Researcher: The target is the antitoxin Xre-like helix-turn-helix domain-containing protein from Leisingera sp.: MTVDEDELRAIMGAVQRLFALWQLTDEQSAVLLGVTEKTWVRFRSGDHDGPIAADIWKRAANLLSIHASLQVLIGKPQCLKWIHRPNSAPMFAGQSALNTMIDGGLPAIERVKEYLQAELAQ

The starting binder is a nanobody, numbered sequentially along its chain: QVQLQESGGGLVQPGGSLRLSCAASGSISFFLEVGWYRQAPGKQREPVAISQLFGPPQYAEPVKGRFTISRDNAQNKVYLQMNSLKPEDTAVYYCWLLPIDELEPSWGQGTQVTVSS

Predicted starting complex, target first:
Amino acid sequence: MTVDEDELRAIMGAVQRLFALWQLTDEQSAVLLGVTEKTWVRFRSGDHDGPIAADIWKRAANLLSIHASLQVLIGKPQCLKWIHRPNSAPMFAGQSALNTMIDGGLPAIERVKEYLQAELAQ
Amino acid sequence: QVQLQESGGGLVQPGGSLRLSCAASGSISFFLEVGWYRQAPGKQREPVAISQLFGPPQYAEPVKGRFTISRDNAQNKVYLQMNSLKPEDTAVYYCWLLPIDELEPSWGQGTQVTVSS
Repeated sequence: MTVDEDELRAIMGAVQRLFALWQLTDEQSAVLLGVTEKTWVRFRSGDHDGPIAADIWKRAANLLSIHASLQVLIGKPQCLKWIHRPNSAPMFAGQSALNTMIDGGLPAIERVKEYLQAELAQ
Repeated sequence: QVQLQESGGGLVQPGGSLRLSCAASGSISFFLEVGWYRQAPGKQREPVAISQLFGPPQYAEPVKGRFTISRDNAQNKVYLQMNSLKPEDTAVYYCWLLPIDELEPSWGQGTQVTVSS
């Protein structure tokens, strides 16, 4: 799948708004996207030009999908709190989903998305 | 805000088919996620089919192999092909869309599907 410049801009704008709703620090936001904090600050300010690496926009799209799944599964406002709560499910082993994704990068983000999609399918 | 209009519901005999359609209005050119939910009388709204920008569609177990979600990106429409319909498929079916540039999904008003002999 190819993603054009307008789609990338839309994805990156939406993930900024999501990270604000999740009340993430700039450090947490940067790690989740796999960028430096300086790069994240540029994204947040709208100063970014040129192409974005596939890893970065895949992380952003997967995080948006996680949020959409949570809105369906548990609704507002709990969908915004879930990622911060310690979770005893085996894949989280007592960590929050947020810390699991920060520690594990894109593969962990993909696993959280798959976990929530499995919950939707049931 | 995007407005959604469902169509294609109705009365059908067991074993029959229906194709639900959902047209999006507004300025949205693409969707991050699209889906169909249903609600039978006295029950909670449940997911039926979810199509995401990446990866394969997800289906609720009772409808796997019988229902197919698809999208027409050029016309901003999403479809639910419903085959081999059963009385337990009787419900109001709602489409929902998550535009790529928004965090909140939009819901349709619903379309009635009744499967009865």

Modeller: All structures and binding outcomes here are computed rather than measured.

Researcher: The first mutant changes the binder's leucine 53 to phenylalanine and leucine 103 to tyrosine. Leu53, in CDR2, grazes target Met1. Leu103, in CDR3, rests against target Ala14, Arg17 and Leu18, with a backbone hydrogen bond to Gln71. Is this predicted to strengthen or weaken binding?

Modeller: To weaken it greatly. No reliable bound arrangement emerges. Either aromatic ring might be too bulky, but the pair cannot tell us which.

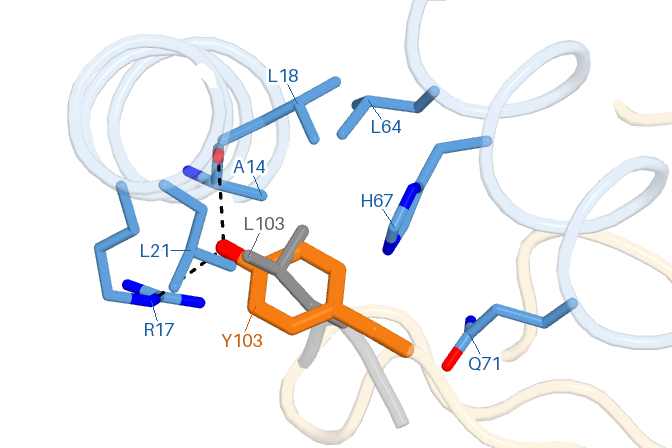
Leucine 103 to tyrosine, with the old side chain gray, the new one orange, and target residues including Ala14, Arg17 and Leu18 blue. Here and below, any dashes link polar atoms that lie close in one sampled model; the text counts only contacts that most of the models share.

Researcher: In CDR1, Glu33 hydrogen-bonds to target Ser65. Does glutamate 33 to phenylalanine favour or disfavour binding?

Modeller: It is predicted to do neither. The ring lies against target Leu64, Ser65 and Ala68, so added packing may offset the lost hydrogen bond. Glutamate stays.

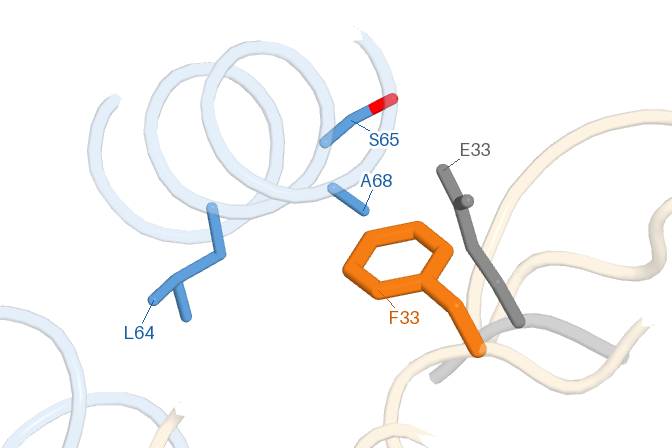
Glutamate 33 to phenylalanine, beside target Leu64, Ser65 and Ala68.

Researcher: In CDR3, Asp101 has a backbone hydrogen bond to target Arg17, and Glu104 a salt bridge with target Lys76. Is binding preserved, improved or reduced following aspartate 101 to tryptophan plus glutamate 104 to tryptophan?

Modeller: Predicted binding is reduced, and the complex is too uncertain to assign contacts. Losing the charge pair could matter, as could fitting two large rings into one loop.

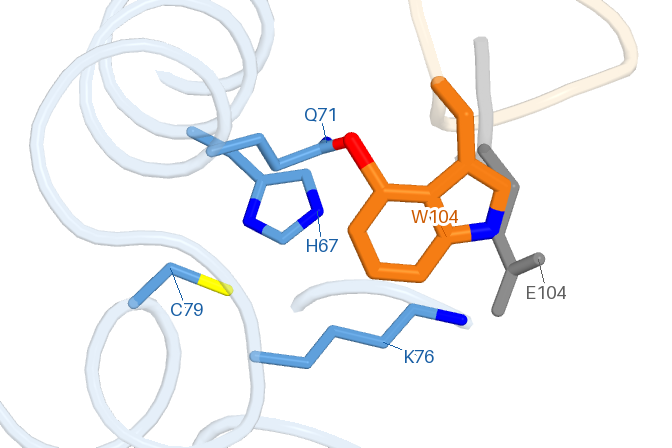
Glutamate 104 to tryptophan, near target Gln71 and Lys76.

Researcher: Does leucine 103 to tyrosine alone, at the contact with target Ala14, Arg17 and Leu18, make the binder stickier?

Modeller: No, it is modelled as far less sticky, with no dependable placement. This replacement is damaging even without Phe53. The space between the target's helices probably suits leucine better than a longer, hydroxyl-tipped ring.

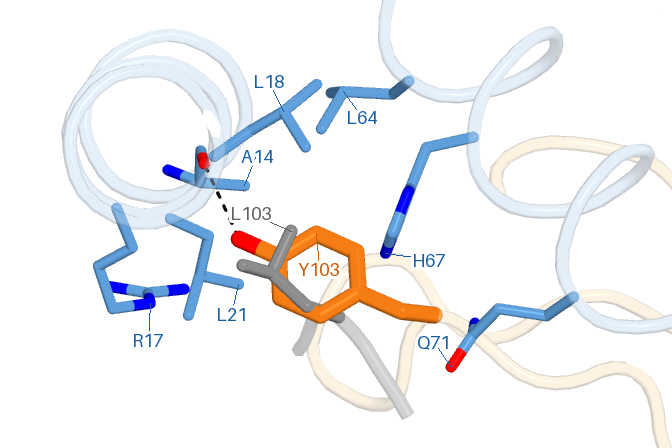
Leucine 103 to tyrosine, among target Ala14, Arg17, Leu18 and Gln71.

Researcher: CDR2's Phe54 leans on target Trp57 and Ala61. Does phenylalanine 54 to serine leave binding unchanged?

Modeller: Yes, predicted binding is about the same. Serine still meets target Trp57, suggesting that the phenyl ring brings little net benefit.

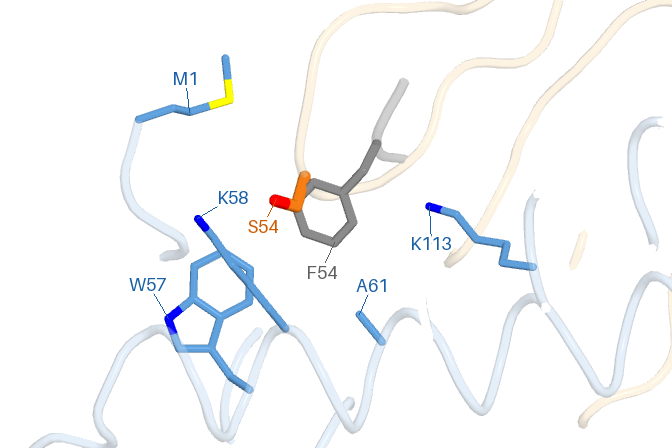
Phenylalanine 54 to serine, beside target Trp57 and Ala61.

Researcher: Take phenylalanine 54 to glycine at that same patch, with leucine 98 to valine, where CDR3 touches target Ala68. Is binding expected to strengthen or weaken?

Modeller: Neither; the prediction stays about level. Val98 keeps the Ala68 contact, while Gly54 hardly reaches the target. Binder Gln52 gains a hydrogen bond to target Asn62, and binder Leu103 trades its packing partners for target Leu64, so resettling may compensate.

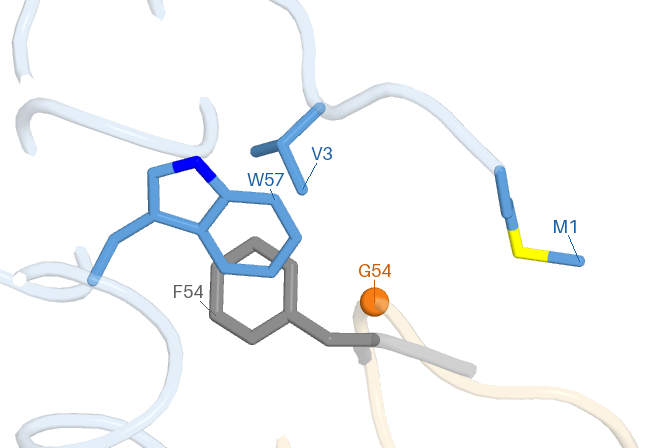
Phenylalanine 54 to glycine near target Met1, Val3 and Trp57, with the old binder overlaid on the new pose.

Researcher: Does phenylalanine 54 to glycine by itself, taking the ring off target Trp57 and Ala61, favour or disfavour binding?

Modeller: Neither, by the prediction. The bond from binder Gln52 to target Asn62 appears again, perhaps making up for lost packing. The starting sequence remains the best design so far.

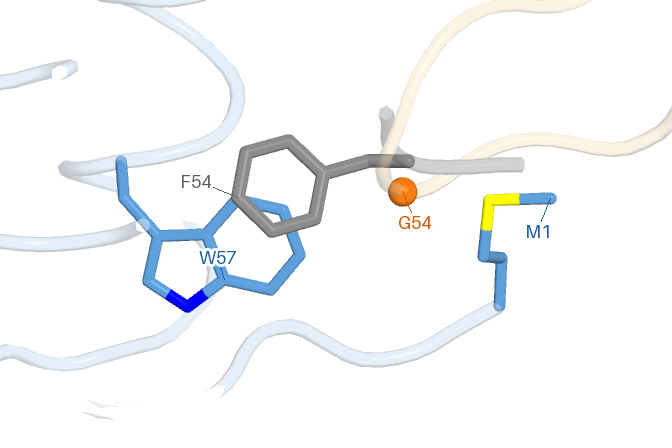
Phenylalanine 54 to glycine near target Met1 and Trp57, with the old binder overlaid on the new pose.

Researcher: CDR3's Pro105 only brushes target Gln71. Is binding preserved, improved or reduced following proline 105 to leucine?

Modeller: Predicted binding is improved. Leu105 packs against target Gln71 and Val72 and makes a backbone hydrogen bond to Gln71. Leucine offers longer nonpolar reach and a backbone NH that proline lacks, and both plausibly help. This becomes the best design so far.

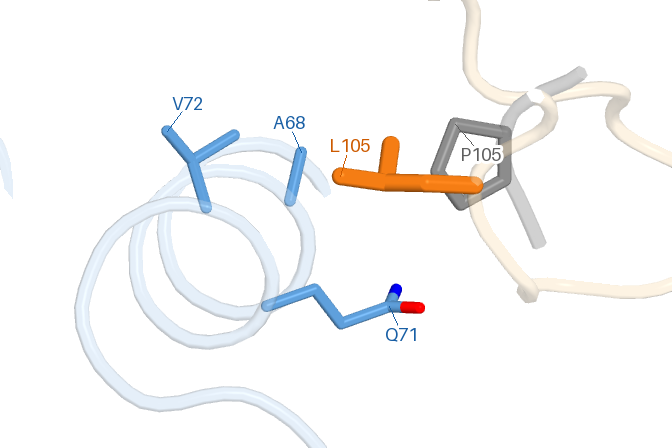
Proline 105 to leucine, beside target Ala68, Gln71 and Val72.

Researcher: Binder Phe54 now touches target Val3, Trp57 and Ala61. Does phenylalanine 54 to leucine make this design stickier?

Modeller: Yes, it is predicted to be stickier. Leu54 contacts target Met1, Trp57, Lys58 and Ala61, and adds a backbone hydrogen bond to Lys113. A branched side chain may settle here more easily than a flat ring, while supplying packing that serine and glycine cannot. Leu54 is carried forward with Leu105.

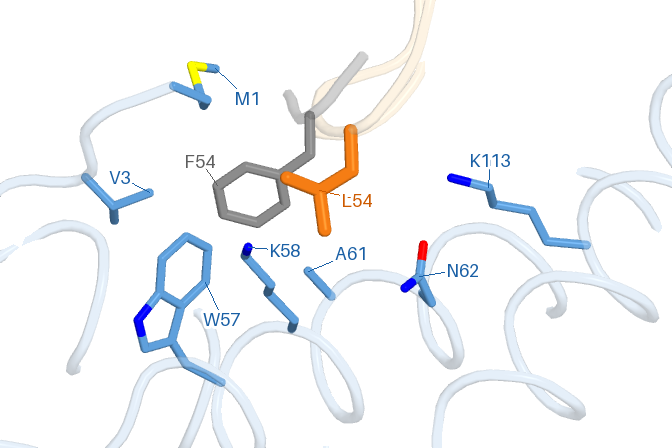
Phenylalanine 54 to leucine, among target Trp57, Lys58, Ala61 and Lys113.

Researcher: CDR2's Gln58 skims target Gln117. Is glutamine 58 to arginine predicted to strengthen or weaken binding?

Modeller: Neither; predicted binding stays about the same. Arginine lies more fully against Gln117, apparently to little benefit, and is not kept.

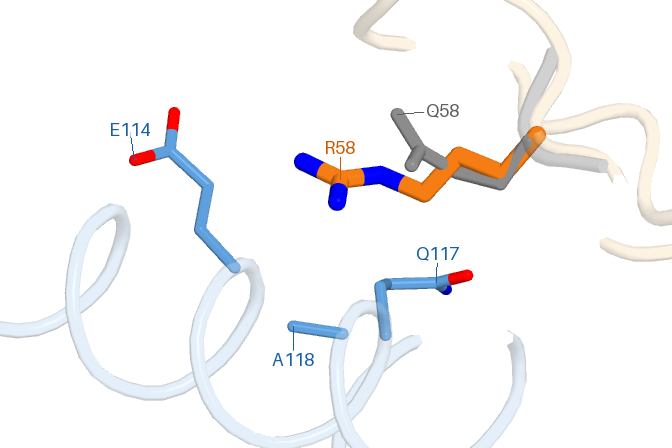
Glutamine 58 to arginine, near target Glu114, Gln117 and Ala118.

Researcher: CDR3's Trp96 touches target Val72, while Leu103 sits against target Arg17, Leu18 and His67, with backbone bonds to His67 and Gln71. Does tryptophan 96 to tyrosine with leucine 103 to histidine favour or disfavour binding?

Modeller: It strongly disfavours predicted binding, leaving no trustworthy complex. A polar ring at 103 is the suspect, given tyrosine's effect there, but this mutant does not isolate it.

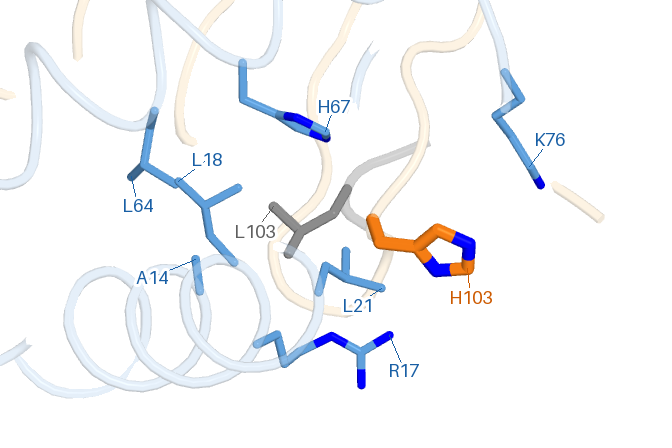
Leucine 103 to histidine, among target Arg17, Leu18 and His67.

Researcher: Binder Glu33 bonds to target Ser65 and touches Ala68, while binder Leu53 meets target Met1. Is binding preserved, improved or reduced following glutamate 33 to glutamine and leucine 53 to glutamine?

Modeller: Reduced, in the prediction. Gln33 keeps the packing and bonds to target Ser69 instead, while Gln53 merely grazes target Glu7. Losing a nonpolar contact at 53 could be the cost, though either replacement may contribute.

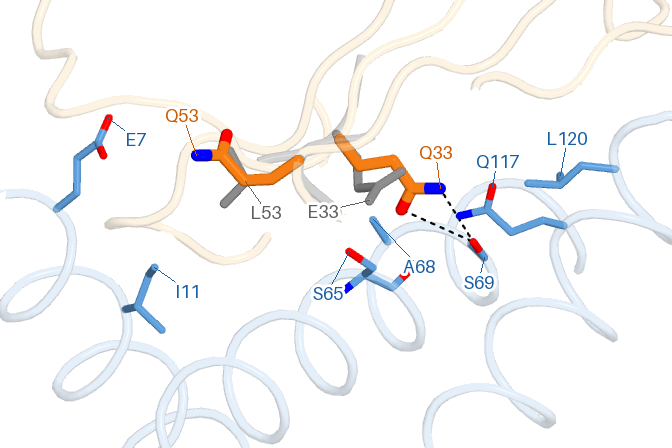
Glutamate 33 to glutamine and leucine 53 to glutamine, with target Glu7, Ser65, Ala68 and Ser69.

Researcher: CDR2's Gly55 has no lasting contact with the target. Does glycine 55 to asparagine make the binder stickier?

Modeller: No, less sticky as modelled. Asn55 makes only glancing contacts, including target Asn62 and Lys113, and packing shifts elsewhere, with binder Phe30 leaving target Ile11. Glycine may allow a loop shape that a side chain disturbs.

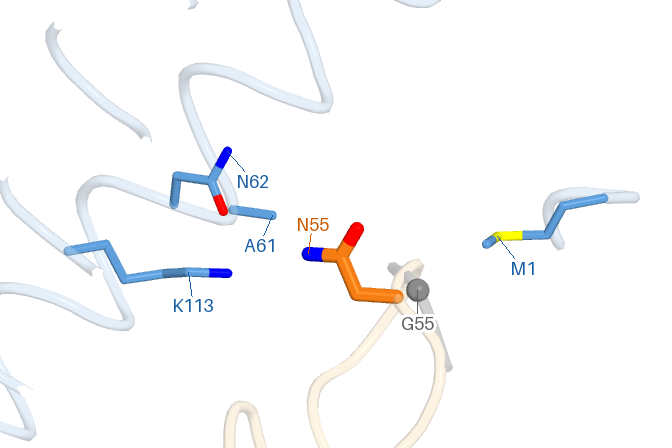
Glycine 55 to asparagine near target Asn62 and Lys113, with the old binder overlaid on the new pose.

Researcher: Does leucine 103 to arginine, where leucine nestles against target Arg17, Leu18 and His67, leave binding unchanged?

Modeller: No, predicted binding drops sharply, and the binder finds no convincing position. A long, positive side chain is probably unwelcome in a largely nonpolar site beside target Arg17.

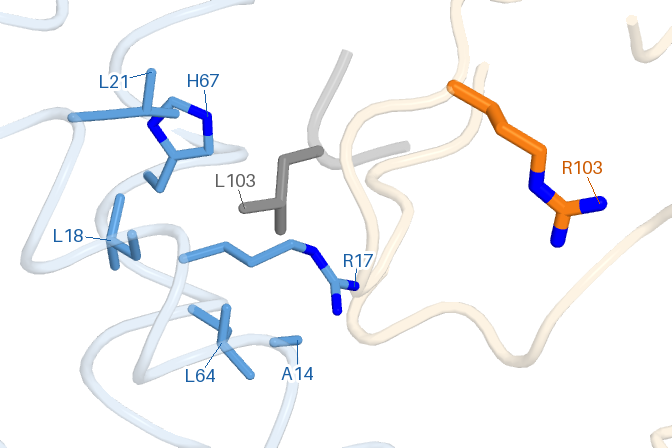
Leucine 103 to arginine among target Arg17, Leu18 and His67, with the mutant overlaid on the earlier design's pose.

Researcher: Binder Asp101 has that backbone bond to target Arg17. Is aspartate 101 to serine predicted to strengthen or weaken binding?

Modeller: Neither; the prediction is about the same. Serine keeps the bond, suggesting that the negative charge is dispensable. The replacement is not carried forward.

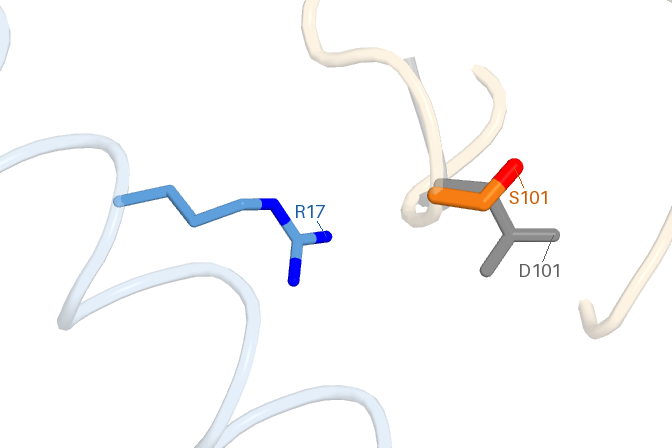
Aspartate 101 to serine, beside target Arg17.

Researcher: CDR3's Ile100 touches target Ala10, Ile11 and Ala14, with a backbone bond to Arg17, and binder Trp96 rests on target Val72. Does tryptophan 96 to tyrosine with isoleucine 100 to valine favour or disfavour binding?

Modeller: It favours predicted binding, and both join the best design so far. Tyr96 has no persistent target contact, and Val100 keeps just Ala10 and the Arg17 bond. Binder Glu33 lets go of target Ser65 and Ala68, while binder Gln52 and Leu53 pick up target Ser65 and Ala61, respectively. Smaller side chains may let the loops reseat, but the contacts do not clearly explain the gain.

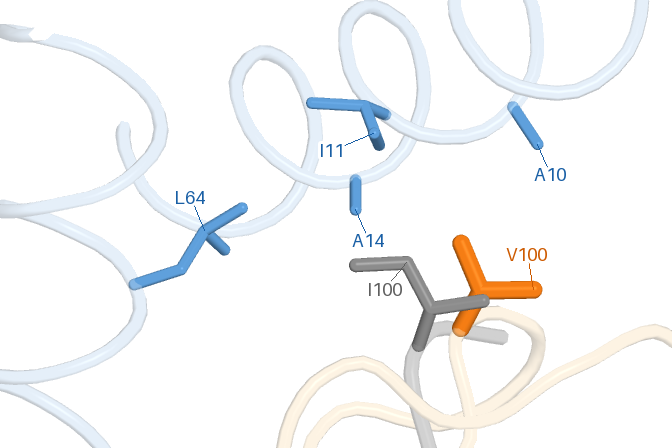
Isoleucine 100 to valine, near target Ala10, Ile11 and Ala14.

Researcher: Binder Gln58 still only skims target Gln117. On this background, is binding preserved, improved or reduced following glutamine 58 to arginine?

Modeller: Computed binding is reduced. Arg58 packs against Gln117 and hydrogen-bonds to it, but binder Gln52 loses target Ser65. Disturbing that newly gained contact might explain why a previously neutral replacement now has a cost.

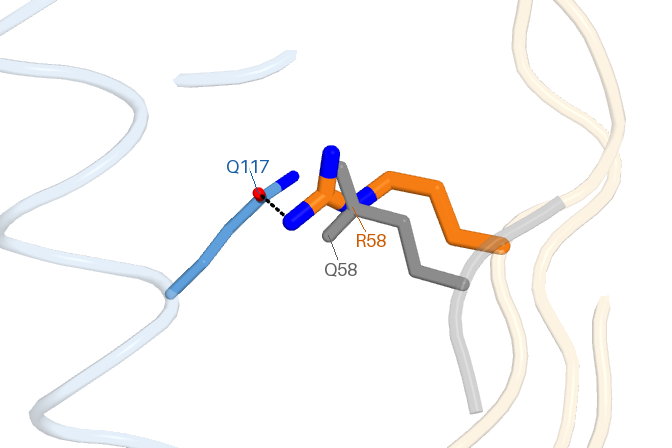
Glutamine 58 to arginine, beside target Gln117.

Researcher: Neither Gly55 nor Tyr96 of the binder steadily touches the target. Does glycine 55 to asparagine with tyrosine 96 to tryptophan make it stickier?

Modeller: No, it is predicted to be far less sticky. Both new residues scarcely reach the target. Binder Glu33 regains target Ser65, while binder Gln52 and Leu53 lose target Ser65 and Ala61, suggesting that the pair undoes the reseating.

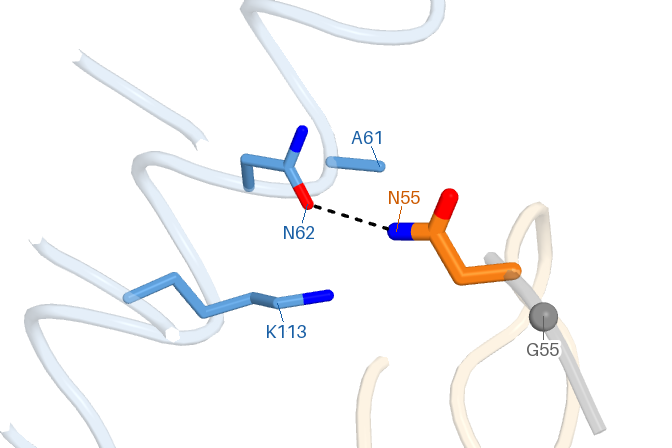
Glycine 55 to asparagine, near target Ala61, Asn62 and Lys113.

Researcher: Does glutamine 58 to arginine, at the faint contact with target Gln117, plus tyrosine 96 to tryptophan, where there is no steady contact, leave binding unchanged?

Modeller: No, predicted binding goes down, although Arg58 forms a salt bridge with target Glu114 and Trp96 recovers target Val72. Binder Gln52 again loses target Ser65, which may signal a poorer overall fit.

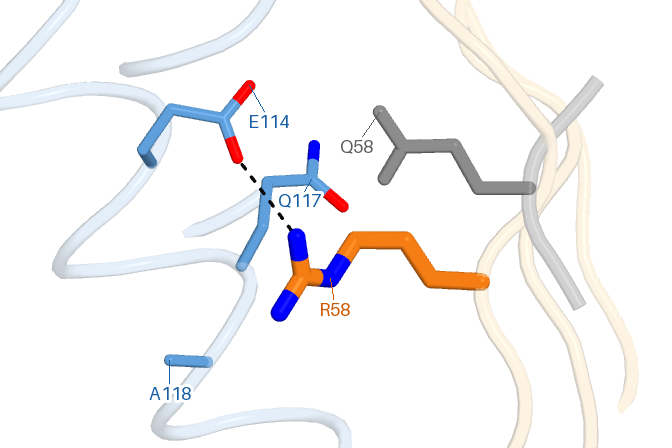
Glutamine 58 to arginine, with target Glu114, Gln117 and Ala118.

Researcher: Which design is best overall?

Modeller: The one carrying Leu54, Tyr96, Val100 and Leu105, predicted to bind far better than the start and modelled with a confident interface: QVQLQESGGGLVQPGGSLRLSCAASGSISFFLEVGWYRQAPGKQREPVAISQLLGPPQYAEPVKGRFTISRDNAQNKVYLQMNSLKPEDTAVYYCYLLPVDELELSWGQGTQVTVSS

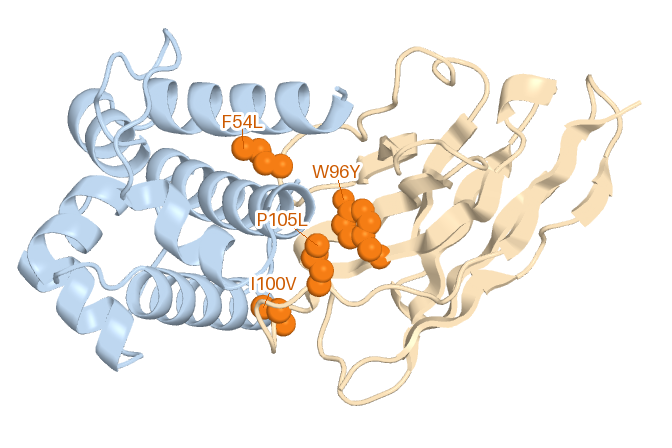
The final complex, with the target pale blue, the binder pale orange and the side chains that differ from the start as orange spheres.

Researcher: What does this target want from a binder?

Modeller: The predictions favour medium-sized aliphatic side chains against its helices, supported by backbone hydrogen bonds. In CDR3, Leu103 sits on target Ala14, Arg17 and Leu18 and bonds to His67 and Gln71. Leu105 covers target Gln71 and Val72, and acidic Glu104 pairs with target Lys76. Binder Val100 and Tyr96 are favoured as a pair, with neither earning separate credit.

In CDR2, Leu53 and Leu54 cover the patch around target Trp57, Lys58 and Ala61, while polar Gln52 meets target Ser65 and Gln117. CDR1 adds nonpolar packing, with Phe30 on target Ala10 and Ile11 and Leu32 on target Leu64.

Above all, the predictions argue against aromatic or positively charged residues at binder position 103. They also favour keeping Gly55 and Gln58, and avoiding paired tryptophans at 101 and 104 or paired glutamines at 33 and 53.